# A helical minibinder against a gp53-like domain

## The starting design

The starting design is a 75-residue, three-helix minibinder that lies across the β-strands of a gp53-like domain-containing protein from Enterobacteriaceae.

Target sequence: MSSFASTLNMPGVARFPGGFKLMWVLGNTNSSGAADVVFPTSFDVFGLGAVVIERNPYAWGAGISNTWAIQLSTLTKTGVQAICRADNGSQISAVENAGCIVFVWGK

Starting binder sequence: MSIEELKEAAEALLEYIEDMIEELEEAEEKDDPKALESLSDYFSGIDDVSANTLSALKLLKRQVQARIKLFEEEQ

In silico complex, binder last:
Amino acid sequence: MSSFASTLNMPGVARFPGGFKLMWVLGNTNSSGAADVVFPTSFDVFGLGAVVIERNPYAWGAGISNTWAIQLSTLTKTGVQAICRADNGSQISAVENAGCIVFVWGK
Amino acid sequence: MSIEELKEAAEALLEYIEDMIEELEEAEEKDDPKALESLSDYFSGIDDVSANTLSALKLLKRQVQARIKLFEEEQ
Repeated sequence: MSSFASTLNMPGVARFPGGFKLMWVLGNTNSSGAADVVFPTSFDVFGLGAVVIERNPYAWGAGISNTWAIQLSTLTKTGVQAICRADNGSQISAVENAGCIVFVWGK
Repeated sequence: MSIEELKEAAEALLEYIEDMIEELEEAEEKDDPKALESLSDYFSGIDDVSANTLSALKLLKRQVQARIKLFEEEQ
């Protein structure tokens, strides 16, 4: 039995009627804590939304958690920026080389 | 393309996302690590890969549902 969870292509693209697409793509942050994700193919019209998740929480230290956000103002036909910050309970800082997966949709 | 056709296309996308969610929920219920192996290749060092992915897909589902509602209101 083939399934999404057992056979996920990465990066992936699913196409739907009307030109809608759903894509999922790996990203890693730079020294500013920003992951500039480039889509495997472009939207014909525009991106409509995106979500981002951490893909390496095991590497978080004790008492440290990463928080991710999509910078929606950067969503184009070809890419989007995701931002990561680490919170150690006292200080919030940019996280370099944090890993994410972005799900993006549009047409 | 009419608003009705755009709504129907977005509903197809929504159905695909819902199928992905159901598949992951079923795999998690079975507690079968082989059912999640391809996802684990992209996540380092965490046994609850499906929980992070489920949260993302559920948020994505809400985004698509919100857009479908806007299409309904424009009719």

Helix 1 covers the target's F16, F20 and L22, and helix 2 follows the target's amino-terminal loop. The binder loop after helix 2 reaches the target's R55 and P57, while helix 3 rests against the target's V51, I53, F103 and W105.

All structures and binding outcomes described here come from computational prediction, not experiment. Each variant is compared with the baseline, the best design up to that point, and all substitutions are in the binder.

## The hydrophobic face and the binder loop

The binder with Y16F+L60D is predicted to underperform the baseline and cannot be placed reliably. Y16 loses its hydroxyl beside the target's A14, F16 and L22. D60 brings charge to where leucine meets the target's L22 and W105, and burying a carboxylate there is probably costly.

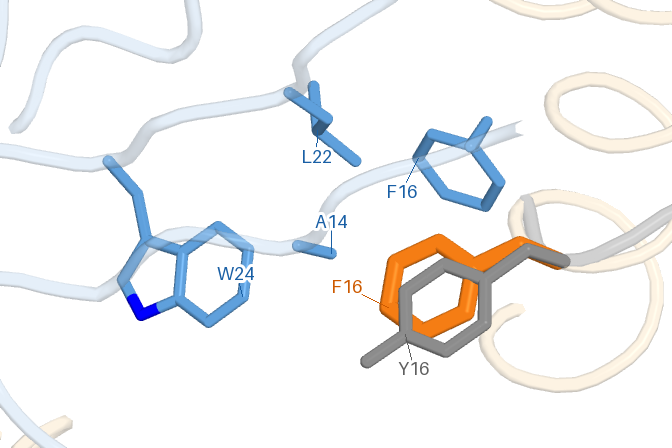
Y16F, overlaid on the earlier pose, near target A14, F16, L22 and W24, with the old side chain gray, the new one orange and target residues blue. Here and below, any dashes link polar atoms that lie close in one sampled model; the text goes by what most predictions agree on, which may be fewer bonds.

Introduced into the baseline, Y42I+F43E leaves predicted binding about the same. Position 42 trades the target's M10 and L26 for N56, while position 43 lets go of the target's I53, R55 and I101. A new contact between binder S44 and target Y58 may partly compensate.

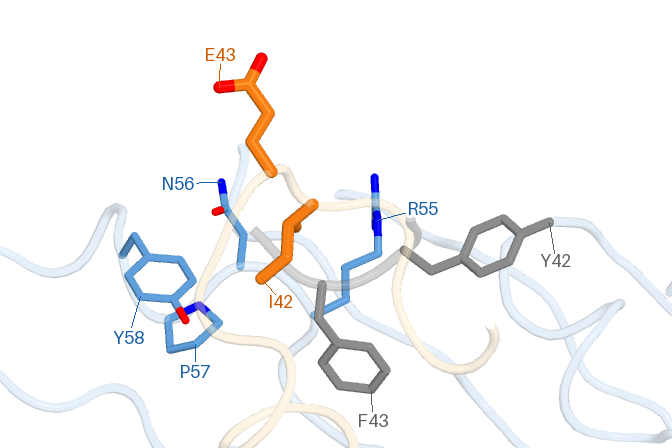
Y42I+F43E near target R55, N56, P57 and Y58, with the old binder overlaid on the new pose.

For I46Q+L60F, the prediction is reduced binding, with an uncertain pose. Polar glutamine replaces a nonpolar contact with the target's P57, and phenylalanine may be too bulky beside the target's W105.

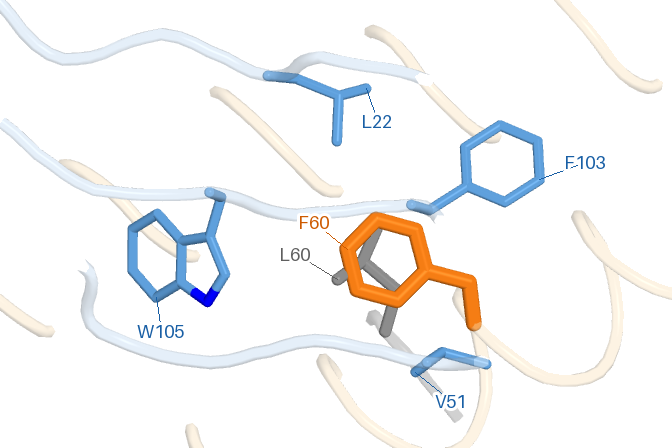
L60F beside target L22, V51, F103 and W105.

The N52L+L60P variant is also expected to fall short, and its placement is unresolved. N52 only grazes the target, so proline is the likelier cause: it removes leucine's reach and tends to disrupt helices.

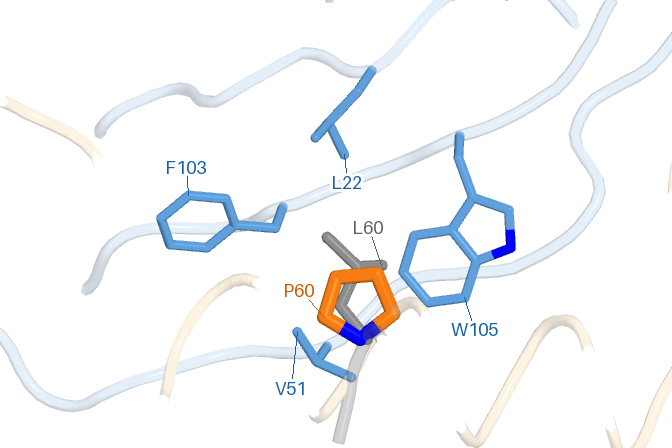
L60P beside target L22, V51, F103 and W105.

## Helix 3 and the interface margins

Adding A9E+F43W makes little difference to modelled binding. E9 gives up the target's P17 but forms a salt bridge with its K107. W43 keeps the target's I101 and exchanges I53 and R55 for M10. With binder A35 also losing a backbone hydrogen bond, gains and losses may cancel.

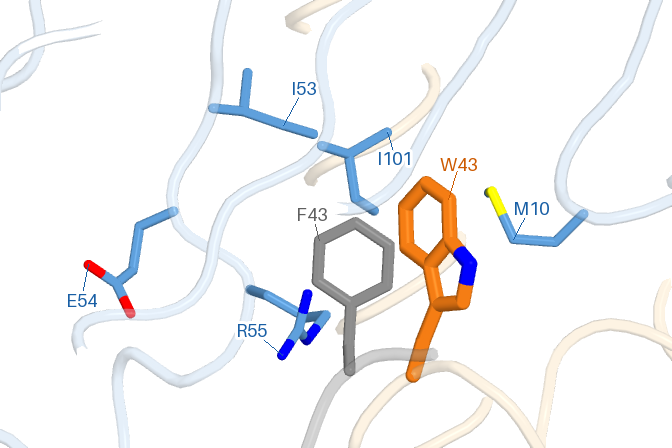
F43W among target M10, I53, E54, R55 and I101.

With L60M+Q63F, predicted binding declines and no dependable pose emerges. Methionine is more flexible than leucine, and phenylalanine cannot reproduce Q63's hydrogen bonds to the target's A50 backbone and W105. Either change could be responsible.

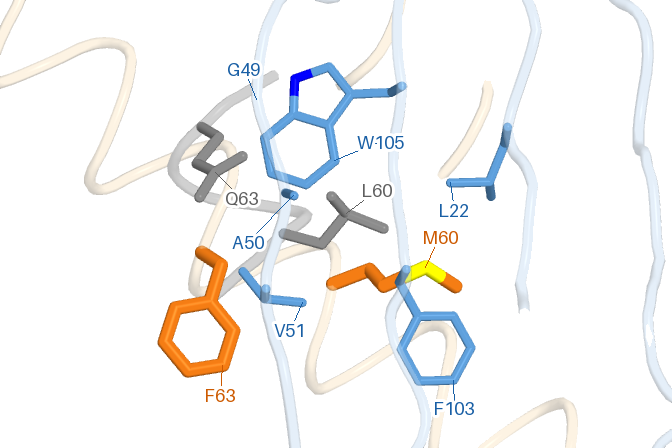
L60M+Q63F near target L22, A50, V51 and W105.

The binder with E23A+N52H is computed to trail the baseline, again without a clear position. Alanine cannot make E23's hydrogen bond to the target's F4 backbone, which may release the target's flexible terminus. The role of the peripheral histidine is unknown.

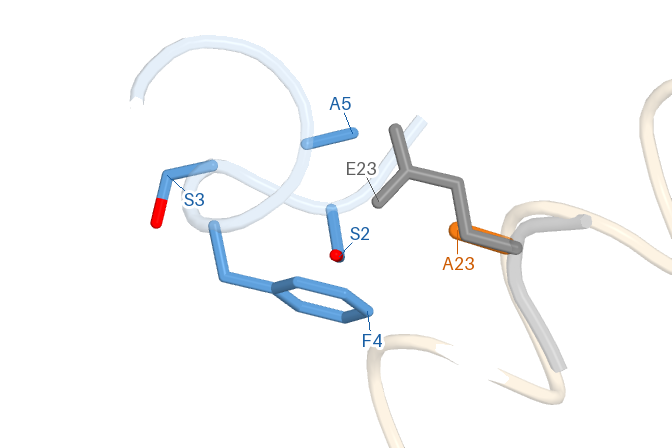
E23A beside target S2, S3, F4 and A5.

Placed in the baseline, E37A+L60I impairs predicted binding and leaves the pose in doubt. E37 merely brushes the target's A5. Isoleucine preserves hydrophobicity but branches nearer the backbone, suggesting that shape also matters at position 60.

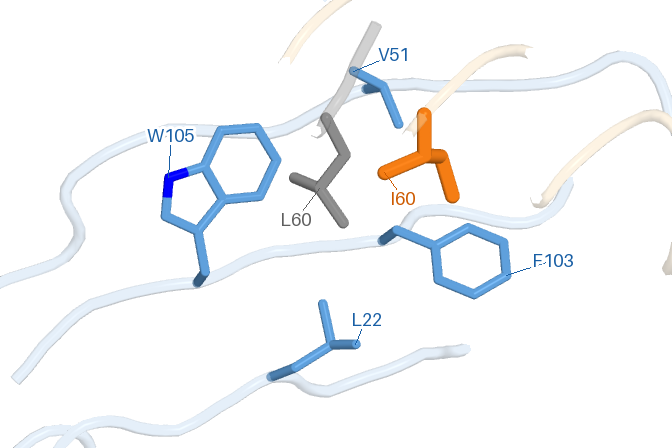
L60I beside target L22, V51, F103 and W105.

## The amino terminus and helix 1

For M1Q+N52K, the prediction is greatly enhanced binding. Position 1 exchanges contact with the target's G18 for a hydrogen bond to its K107, a suitable partner for glutamine. K52 stays marginal, although neighbouring T53 now meets the target's I53. Neither substitution can be credited alone, and the pair becomes part of the baseline.

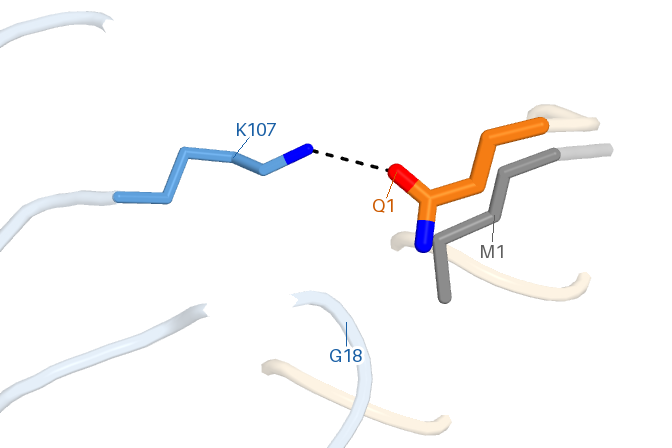
M1Q near target G18 and K107.

The I17M+Y42F variant is predicted to perform far worse, with no trustworthy pose. I17 lies only lightly against the target's L22, and F42 retains the ring that meets the target's L8, M10 and L26. These contacts do not explain so large a loss.

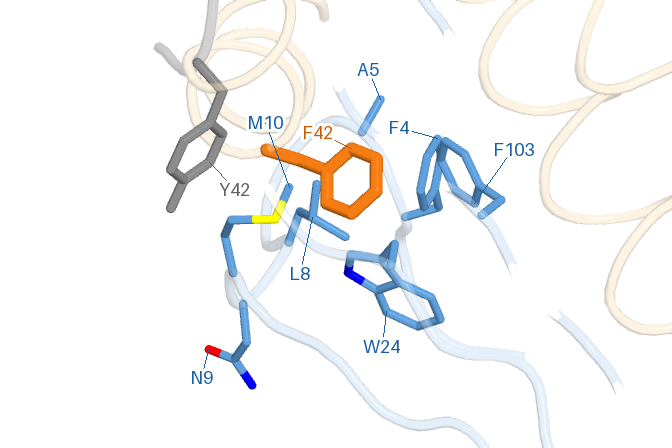
Y42F, overlaid on the earlier pose, near target F4, L8, M10 and W24.

Incorporating L6D+L13V strengthens predicted binding. D6 turns a nonpolar contact with the target's K107 into a salt bridge and also touches its F20. The smaller V13 leaves the target's L22 and W105 to sit against F16 and F20, while binder Y16 gains the target's W24. Charge pairing and a reseated helix may both help. Both substitutions are carried forward, although Q1 now touches the target's G18 instead of bonding to K107.

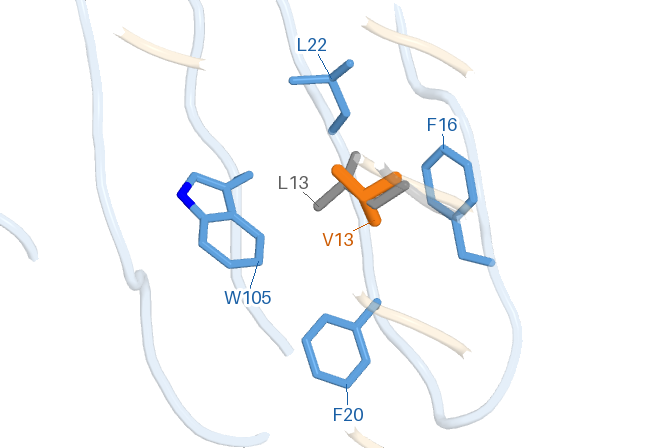
L13V among target F16, F20, L22 and W105.

## Side-chain fit along the helices

The next variant, S38A+L57F, gives weaker predicted binding. S38 lies along the target's A5 to L8, hydrogen bonding to their backbone, whereas alanine makes no lasting contact. F57 still meets the target's F103, but the pose shifts, perhaps through added bulk or the lost anchor.

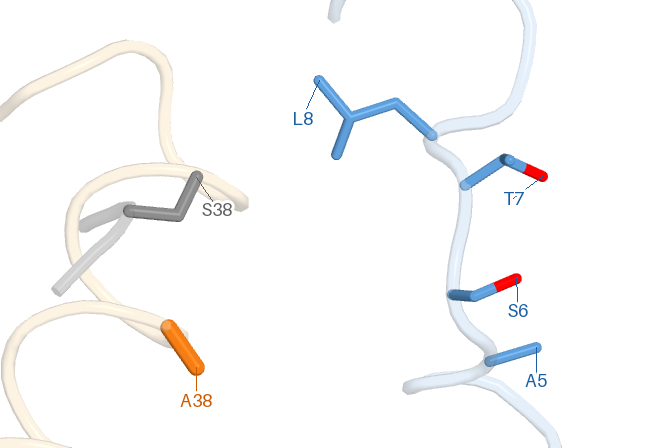
S38A beside target A5, S6, T7 and L8.

The binder with D48A+L59E is expected to fall far below the baseline. A48 gains the target's P57 and Y58, which aspartate does not steadily engage. E59 still meets the target's V51, but charge probably suits that nonpolar partner poorly. Binder E23 also loses its bond to the target's A5 backbone.

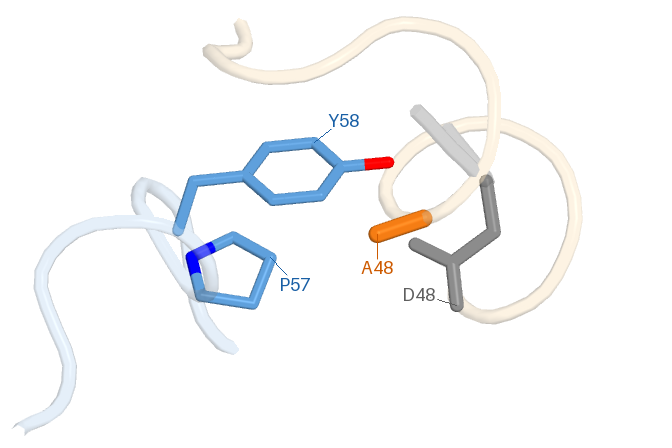
D48A near target P57 and Y58.

Restoring two original residues through Q1M+V13L sharply impairs predicted binding. M1 finds no stable partner, L13 returns to the target's L22 and W105, and binder Y16 loses the target's W24. D6 and K52 are thus insufficient to preserve the predicted advantage, which depends on Q1, V13 or both.

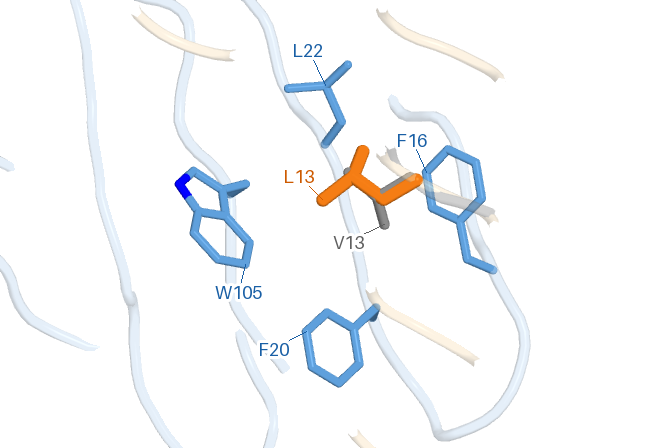
V13L among target F16, F20, L22 and W105.

For A9M+L60M, the prediction is much weaker binding. M9 keeps the target's P17 and F20, while M60 spreads beyond the target's V51 and W105 to A50, F103 and V104. Binder Q1, L39 and T53 each lose a contact, so the longer side chains may disturb the overall fit.

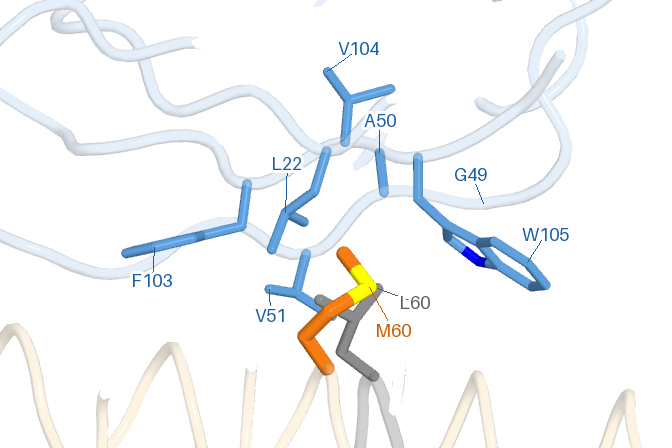
L60M near target A50, V51, F103, V104 and W105.

## Contacts with the target backbone

The E37L+S44D variant is modelled as inferior to the baseline. L37 loses glutamate's faint contact with the target's A5. D44 keeps the backbone bond to the target's R55 and adds a hydrogen bond to N56. Possibly outweighing this, binder S38 and L39 lose contacts with the target's amino-terminal loop.

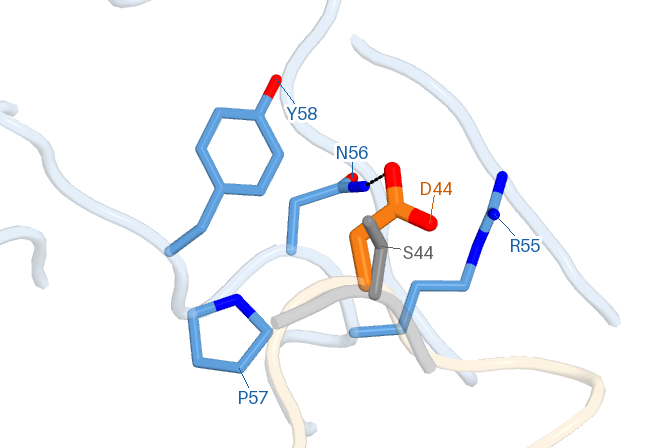
S44D beside target R55, N56, P57 and Y58.

Introducing L36H+Q63T lowers predicted binding. H36 loses leucine's glancing contact with the target's A5. The shorter T63 bonds to the target's W105 instead of its A50 backbone, and binder E23 loses its bonds to the target's F4 and A5. These lost backbone anchors may account for the decline.

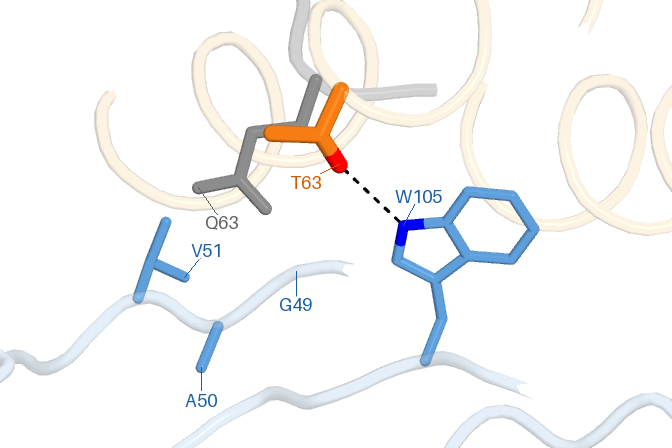
Q63T near target G49, A50, V51 and W105.

For L39I+L57I, the prediction is greatly reduced binding. I57 keeps the target's F103 and adds I53, but I39 loses leucine's hold on the target's F4 and A5, including a backbone hydrogen bond. Binder S38 also detaches from the target's A5, S6 and T7, suggesting that branching at position 39 disturbs this segment.

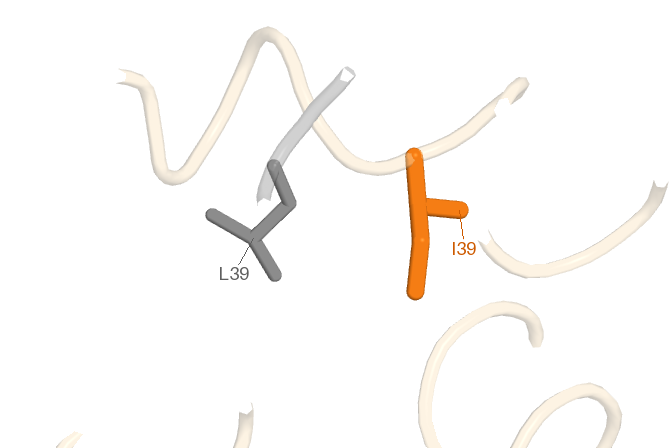
L39I, with the old binder overlaid on the new pose and no target residue close enough to draw.

## What the target asks of a binder

The best design carries M1Q+L6D+L13V+N52K. It is predicted to bind far better than the starting design, with a confidently modelled interface.

Final binder sequence: QSIEEDKEAAEAVLEYIEDMIEELEEAEEKDDPKALESLSDYFSGIDDVSAKTLSALKLLKRQVQARIKLFEEEQ

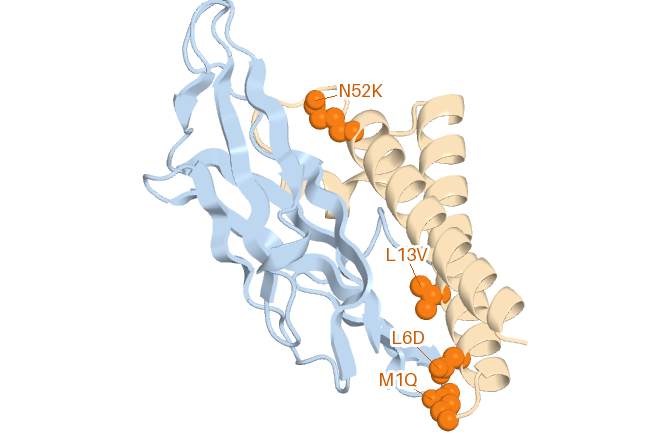
The final complex, with the target pale blue, the binder pale orange and side chains that differ from the start as orange spheres.

Because substitutions come in pairs, preferences at single positions remain inferences. On helix 1, the predictions favor polar Q1 and acidic D6 near the target's G18 and K107, followed by compact A9 and V13 against its F20 and aromatic Y16 reaching its W24. On helix 3, they favor leucines at 57, 59 and 60 over the target's F103, V51 and W105. Every variant that replaces L60 is predicted to bind less well.

The predictions also favor keeping the binder's links to the target backbone: E23, S38 and L39 along the amino-terminal loop, and Q63 at A50. Binder positions 42 and 43 tolerate some replacements, though the variant containing F42 fares badly. The changes to avoid are charge against the hydrophobic strands, extra bulk or altered branching at the leucines, and new contacts gained at the expense of backbone hydrogen bonds.